The target was an HdeA/HdeB family chaperone from Aestuariivirga sp.

Target sequence: MTMQRTLAAAAISALAFAMPAAAETVDMATVKCAELETMKEDEVNFMFSWLLGYAGGQASDTTIDLGSMDSVGKSIGEYCAENPDVGLVSAVTYVLSE

Starting nanobody, numbered sequentially along the chain: QVQLVESGGGLVQTGDSLRLSCAASGRTSRTRAMGWFRQAPGKERELVAAINLGSGSTYYADFAKGRFTISRDNAKNMLYLRMSSLKPEDTAVYYCAASGLSNPRTLGFFASYWGQGTQVTVSS

This is the structural model for those sequences.
Amino acid sequence: MTMQRTLAAAAISALAFAMPAAAETVDMATVKCAELETMKEDEVNFMFSWLLGYAGGQASDTTIDLGSMDSVGKSIGEYCAENPDVGLVSAVTYVLSE
Amino acid sequence: QVQLVESGGGLVQTGDSLRLSCAASGRTSRTRAMGWFRQAPGKERELVAAINLGSGSTYYADFAKGRFTISRDNAKNMLYLRMSSLKPEDTAVYYCAASGLSNPRTLGFFASYWGQGTQVTVSS
């Protein structure tokens, strides 16, 4: 998928345009796995760019392995399909810590 | 796990129709979305069409709208792609994919299983 292969540039631009109005804030910890079921592709790209950055920050790790993105997506999909009520931040953190 | 096997590809003429099939086997009860992707030589794999297996809700790439139809038969664990008005630009290997998430719009990101592909060649 072209979108997945060009993750950083295209995803950030598209999702920034589509995000809620500037006056609104969202606590990402409240976003559940089940919400993946209704997201658009641009929303997924933005959300995972943010979550990977958050996880990297928590680990003091400024690197990103672009070669593992398909595997990360597969693992998150598998985990979230079985855990719809789990927070998405927790799910991504769990998948990356394995 | 889930195995996906595509069939129905081949050599056809511009303007022809072709139906691709994908047989899913194994632990298919957790599969909630399926779809078709294609990859032409020197190009990246791209979504063609996807379907929510439960609701039947579909999503199509722009180039497929009006020409291609995705459908499924849940009782037989089959996914289909009917392609009509084929053009040389449709020449590619076509892959079946499946995910435990039901959202067809993001299947390419979350797919857990992929088939081996079936070649479609459209001559002028």

All structures, and all judgments of whether a mutation strengthened, weakened or preserved binding, were computed rather than measured.

## Variant 1: position 109

Given p.Phe109Tyr in CDR3, the binder was predicted to bind the target less well. Phe109 had rested against target Val44, Phe48 and Gly73. The variant could not be placed reliably, so a poor fit of the added hydroxyl in this setting remained only a possibility. The starting design stayed the running best.

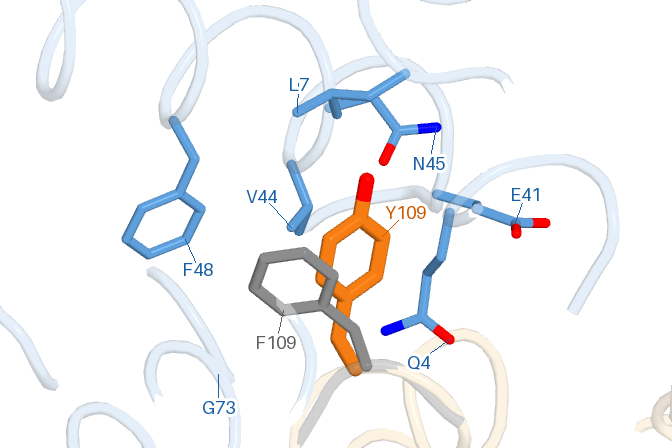
p.Phe109Tyr overlaid on the earlier pose near target Val44, Phe48 and Gly73, with the old side chain gray, the new one orange and target residues blue. Here and below, any dashes link polar atoms that lie close in one sampled model; only those that persist from model to model count as bonds in the text.

## Variant 2: position 112

Compared with the running best, the binder carrying p.Ser112Asp in CDR3 showed a predicted loss of affinity. Ser112 had contacted target Lys74 and Glu78, hydrogen bonding to the latter. No dependable pose emerged, but aspartate may have replaced that bond with repulsion between carboxylates.

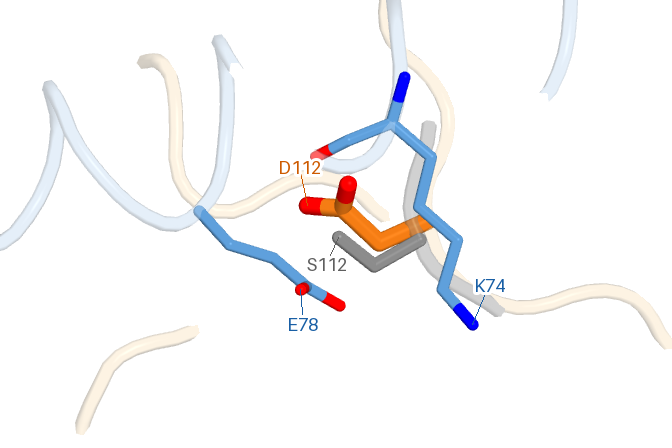
p.Ser112Asp overlaid on the earlier pose beside target Lys74 and Glu78.

## Variant 3: positions 100 and 101

For the variant combining p.Gly100Thr and p.Leu101His in CDR3, predicted affinity declined. Gly100 had only grazed target Ala81, whereas Leu101 had nestled among target Leu36, Glu37, Gly77 and Ala81. Polar histidine may have suited that largely nonpolar site poorly, although the pose was uncertain and neither mutation was tested alone.

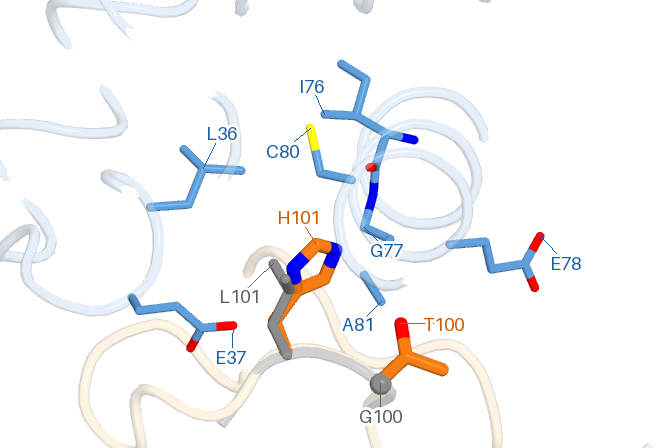
p.Gly100Thr and p.Leu101His overlaid on the earlier pose near target Leu36, Glu37, Gly77 and Ala81.

## Variant 4: position 32

The computed outcome of p.Arg32Asp in CDR1 was negative for binding relative to the running best. Arg32 had made only marginal contact with target Ala81 and Glu82. The variant's placement was unresolved, but a negative charge near that glutamate was plausibly unfavorable.

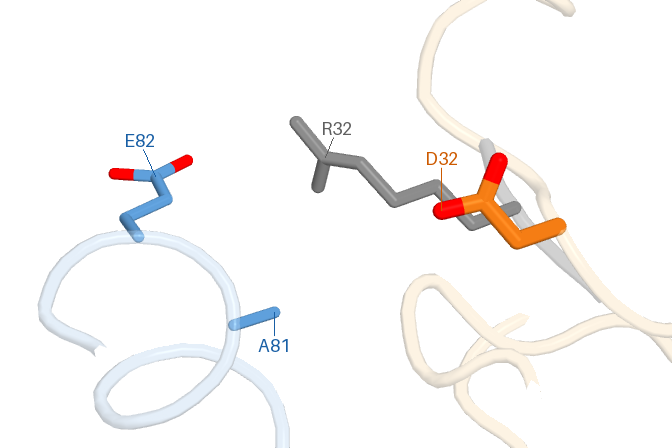
p.Arg32Asp beside target Ala81 and Glu82.

## Variant 5: positions 103 and 109

Modelling p.Asn103Arg with p.Phe109Gly, both in CDR3, suggested poorer binding. Asn103 had hydrogen bonded to the backbone of target Leu36, Glu37 and Met39, an arrangement that a long arginine would struggle to reproduce. Glycine also removed the ring that had covered target Val44 and Phe48. Either loss could have mattered, and no reliable pose was obtained.

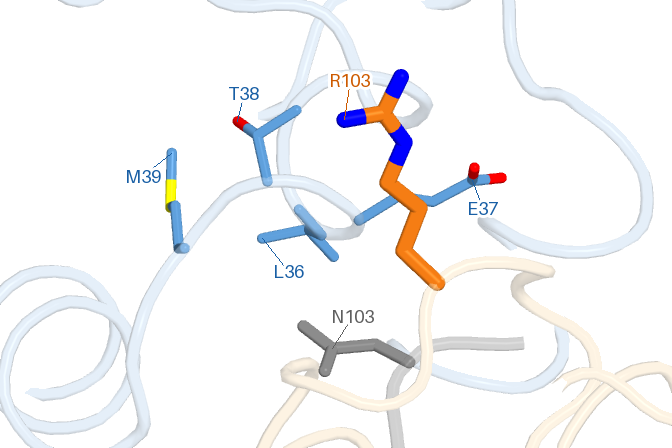
p.Asn103Arg near target Leu36, Glu37, Thr38 and Met39.

## Variant 6: positions 30 and 106

Introducing p.Arg30Tyr in CDR1 and p.Thr106Met in CDR3 lowered the predicted affinity. Arg30 had formed a salt bridge with target Glu82, which tyrosine could not retain, and Thr106 had lain against target Val44, where methionine may have been too long. The binding geometry was uncertain, and the effects could not be separated.

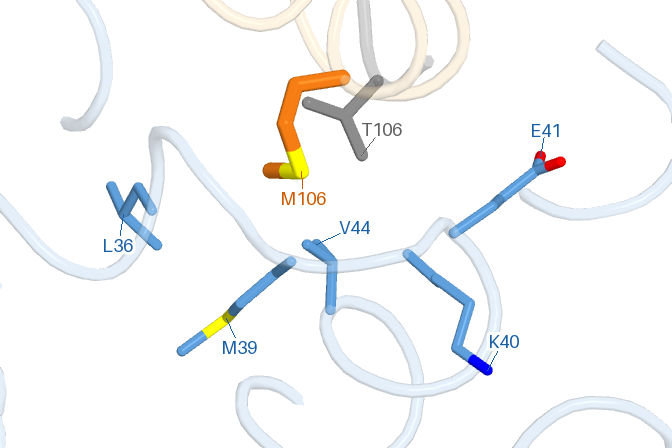
p.Thr106Met overlaid on the earlier pose near target Leu36, Glu41 and Val44.

## Variant 7: positions 109 and 110

With p.Phe109Gln and p.Phe110Val in CDR3, the binder was expected to bind more weakly. The neighboring rings had shared target Val44 and Phe48, with Phe110 also reaching target Leu36 and Gly77. The variant lacked a trustworthy pose, but losing both rings probably left this hydrophobic helical surface poorly covered.

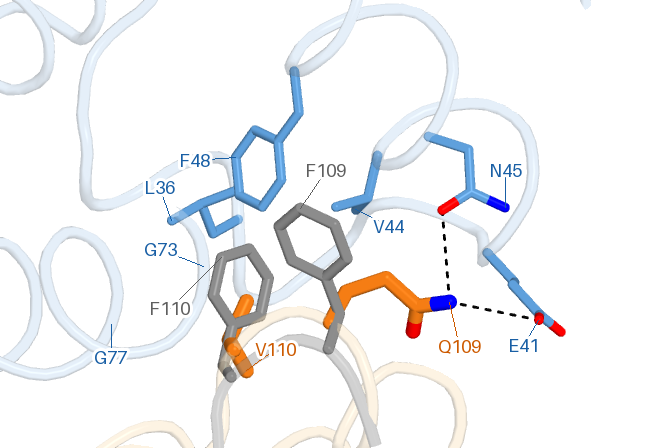
p.Phe109Gln and p.Phe110Val near target Leu36, Val44, Phe48 and Gly77.

## Variant 8: positions 105 and 106

Relative to the running best, the binder carrying p.Arg105His and p.Thr106Val in CDR3 showed a predicted gain in affinity. Arg105 had merely brushed target residues Thr38 to Glu41, whereas His105 settled against Lys40 in a target loop, perhaps helped by its lesser positive charge. Val106 kept the contact with target Val44, replacing a hydroxyl with a methyl group suited to a nonpolar partner.

Elsewhere, framework Arg45 gained a salt bridge with target Asp70, CDR2 Tyr59 gained a hydrogen bond to target Glu41, and Phe110 exchanged contact with target Phe48 for Gly73. Neither mutation could be credited alone, and both were carried forward in the new running best.

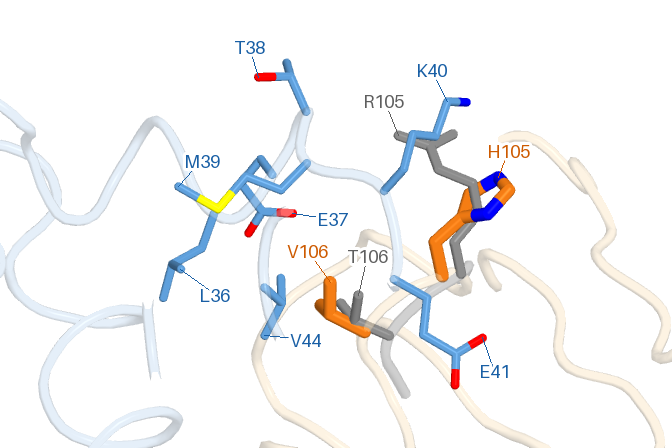
p.Arg105His and p.Thr106Val near target Lys40, Glu41 and Val44.

## Variant 9: position 101

For the p.Leu101Ile variant, computed affinity fell. Isoleucine kept target Leu36, Gly77 and Ala81 and reached Cys80, but lost Glu37. Binder Tyr59, His105 and Phe110 also lost their respective interactions with target Glu41, Lys40 and Gly73. Branching closer to the backbone may have shifted the loop, suggesting that shape mattered here as well as hydrophobicity.

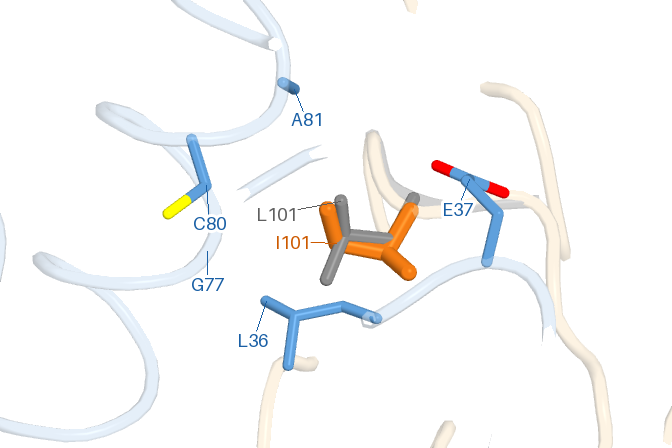
p.Leu101Ile among target Leu36, Glu37, Gly77, Cys80 and Ala81.

## Variant 10: position 32

The computed outcome of p.Arg32Lys was essentially flat, and the running best stood. Arginine's faint contact with target Ala81 and Glu82 gave way to a lysine with no persistent partner. Together with the aspartate result, this suggested that charge mattered more here than direct contact.

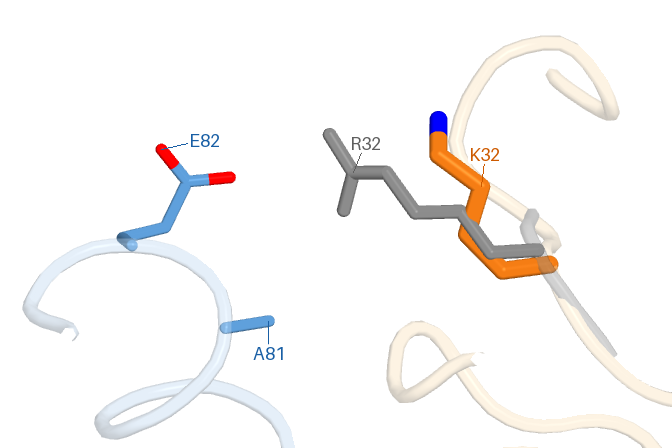
p.Arg32Lys near target Ala81 and Glu82.

## Variant 11: positions 59 and 111

Modelling p.Tyr59His in CDR2 with p.Ala111Lys in CDR3 suggested much poorer binding. Tyr59 had hydrogen bonded to target Glu41, which the shorter histidine might not reach. Ala111 had sat at the edge of target Lys74, where another lysine could be repelled. With no credible pose, both explanations remained tentative.

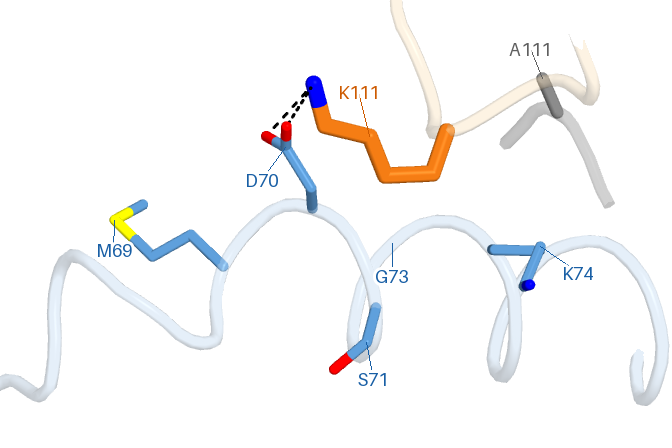
p.Ala111Lys near target Asp70, Gly73 and Lys74.

## Variant 12: position 99

Introducing p.Ser99Gly into CDR3 raised the predicted affinity. Neither serine nor glycine touched the target consistently, so contacts did not explain the result, although glycine may have let the loop adopt a more favorable conformation. The mutation was carried into the running best.

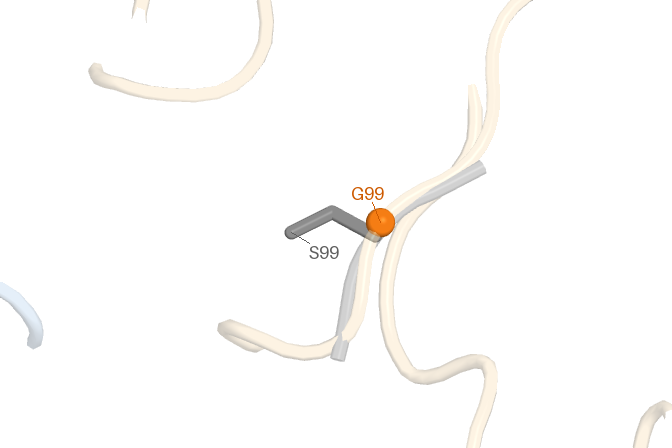
p.Ser99Gly, with no target residue close enough to be drawn.

## Variant 13: positions 101 and 106

Given p.Leu101Ile and p.Val106His, the binder was predicted to bind far less well. Leu101 had occupied the site lined by target Leu36, Glu37, Gly77, Cys80 and Ala81, and Val106 had met target Val44. Isoleucine had already been unfavorable alone, and a bulky, polar histidine may have compounded the loss, though the variant could not be positioned with confidence.

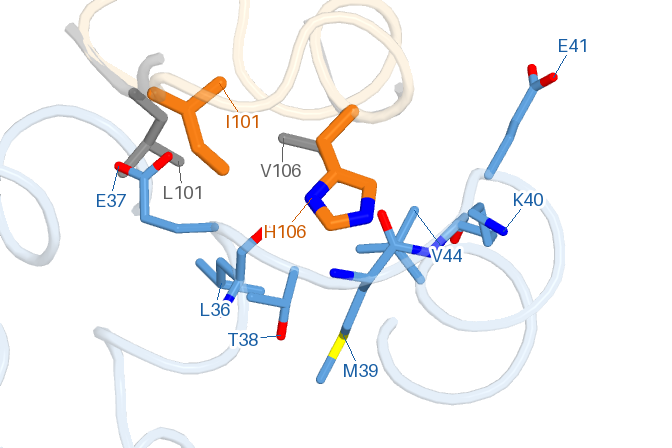
p.Leu101Ile and p.Val106His overlaid on the earlier pose near target Leu36, Glu37 and Val44.

## Variant 14: positions 59 and 101

Against the running best, the binder carrying p.Tyr59Arg and p.Leu101Gly showed a large predicted loss of affinity. Glycine removed the side chain filling the site between target Leu36 and Ala81, while arginine replaced the tyrosine bonded to target Glu41. Any new charge pairing apparently failed to compensate, but the pose was unreliable and the cost could not be apportioned.

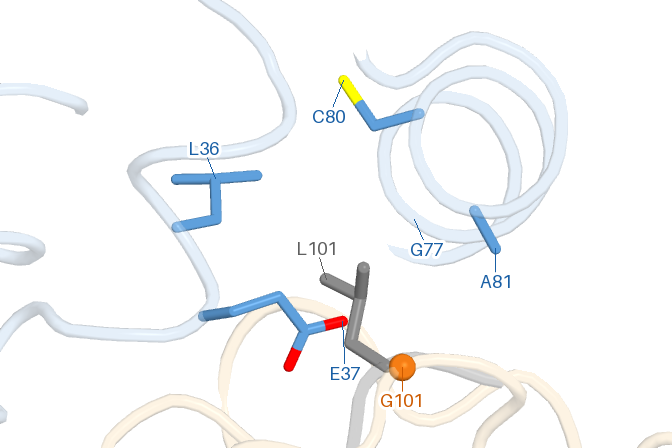
p.Leu101Gly overlaid on the earlier pose near target Leu36, Gly77, Cys80 and Ala81.

## Variant 15: positions 100 and 109

For the variant pairing p.Gly100Leu with p.Phe109Tyr, predicted affinity improved. Whereas Gly100 had scarcely reached target Ala81, Leu100 lay against target Glu78, presumably along its aliphatic portion. In the running best, Phe109 had contacted target Glu41, Val44 and Asn45. Tyr109 contacted Val44, Asn45 and Phe48 and hydrogen bonded to Asn45, while binder Phe110 regained target Phe48.

The same tyrosine had been unfavorable in the starting design, so its effect may have depended on Leu100 or on the mutations adopted since. Both mutations entered the running best.

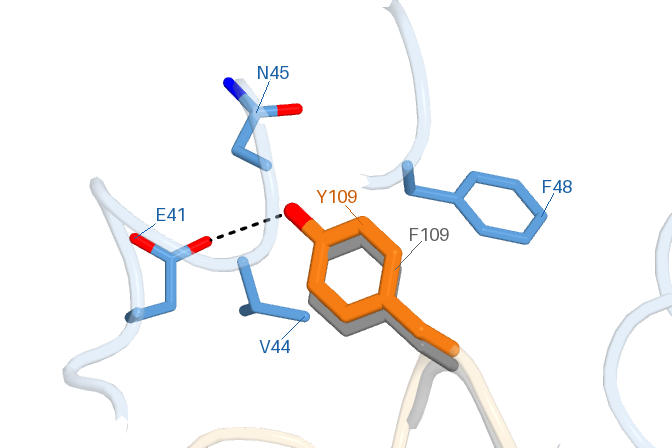
p.Phe109Tyr beside target Glu41, Val44, Asn45 and Phe48.

## Variant 16: positions 105 and 109

The computed outcome of p.His105Tyr with p.Tyr109Arg was about level with the running best. Tyr105 kept target Lys40 and added Glu41. Arg109 preserved the contacts with target Val44 and Phe48 and the hydrogen bond to Asn45, suggesting that a long side chain with a polar tip could stand in for the ring. Binder Val106 gained target Leu36, but Tyr59 lost target Glu41 and Leu101 lost target Gly77. These changes may have offset one another, and the pair was not retained.

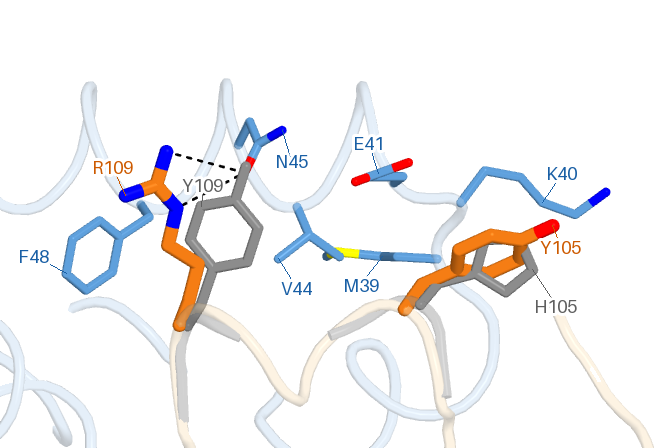
p.His105Tyr and p.Tyr109Arg near target Lys40, Glu41, Val44, Asn45 and Phe48.

## The resulting design and the target's preferences

The overall best was variant 15, which carried p.Ser99Gly, p.Gly100Leu, p.Arg105His, p.Thr106Val and p.Phe109Tyr. It had a confidently modelled interface and was predicted to bind far better than the starting design.

Final sequence: QVQLVESGGGLVQTGDSLRLSCAASGRTSRTRAMGWFRQAPGKERELVAAINLGSGSTYYADFAKGRFTISRDNAKNMLYLRMSSLKPEDTAVYYCAAGLLSNPHVLGYFASYWGQGTQVTVSS

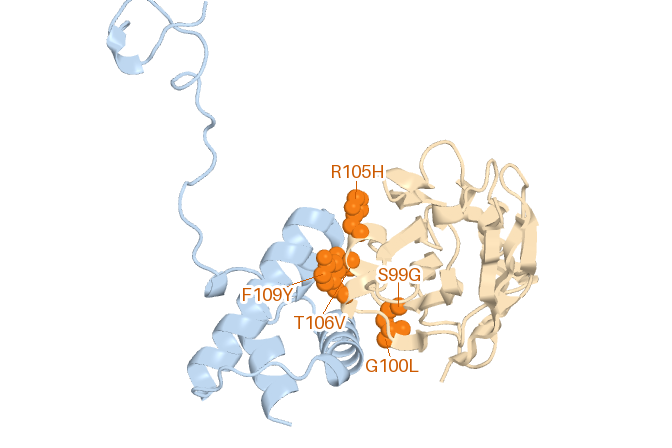
The final complex, with the target pale blue, the binder pale orange and side chains differing from the start as orange spheres.

The predictions favored a hydrophobic CDR3 core against the target's helices: leucine at 101 between target Leu36 and Ala81, compact valine at 106 against Val44, and phenylalanine at 110 across Leu36, Val44, Phe48 and Ile76. In the improved loop, they favored a residue at 109 able both to cover target Val44 and Phe48 and to hydrogen bond to Asn45. Glycine was preferred at 99, while leucine at 100 and histidine at 105 were supported only in combination with other mutations.

Around this core, the favored design kept Ser102 and Asn103 hydrogen bonded around target Glu37, Ser112 bonded to Glu78, Tyr59 against Glu41, and Arg30 and Arg45 paired with Glu82 and Asp70, respectively. The predictions argued against aspartate at 32 or 112, near target glutamates, and against isoleucine at 101. Less certainly, because the evidence came from paired mutations, they disfavored any other replacement tried at 101, larger residues at 106, lysine at 111, substitution of Arg30, Tyr59 or Asn103, and removal of both rings at 109 and 110.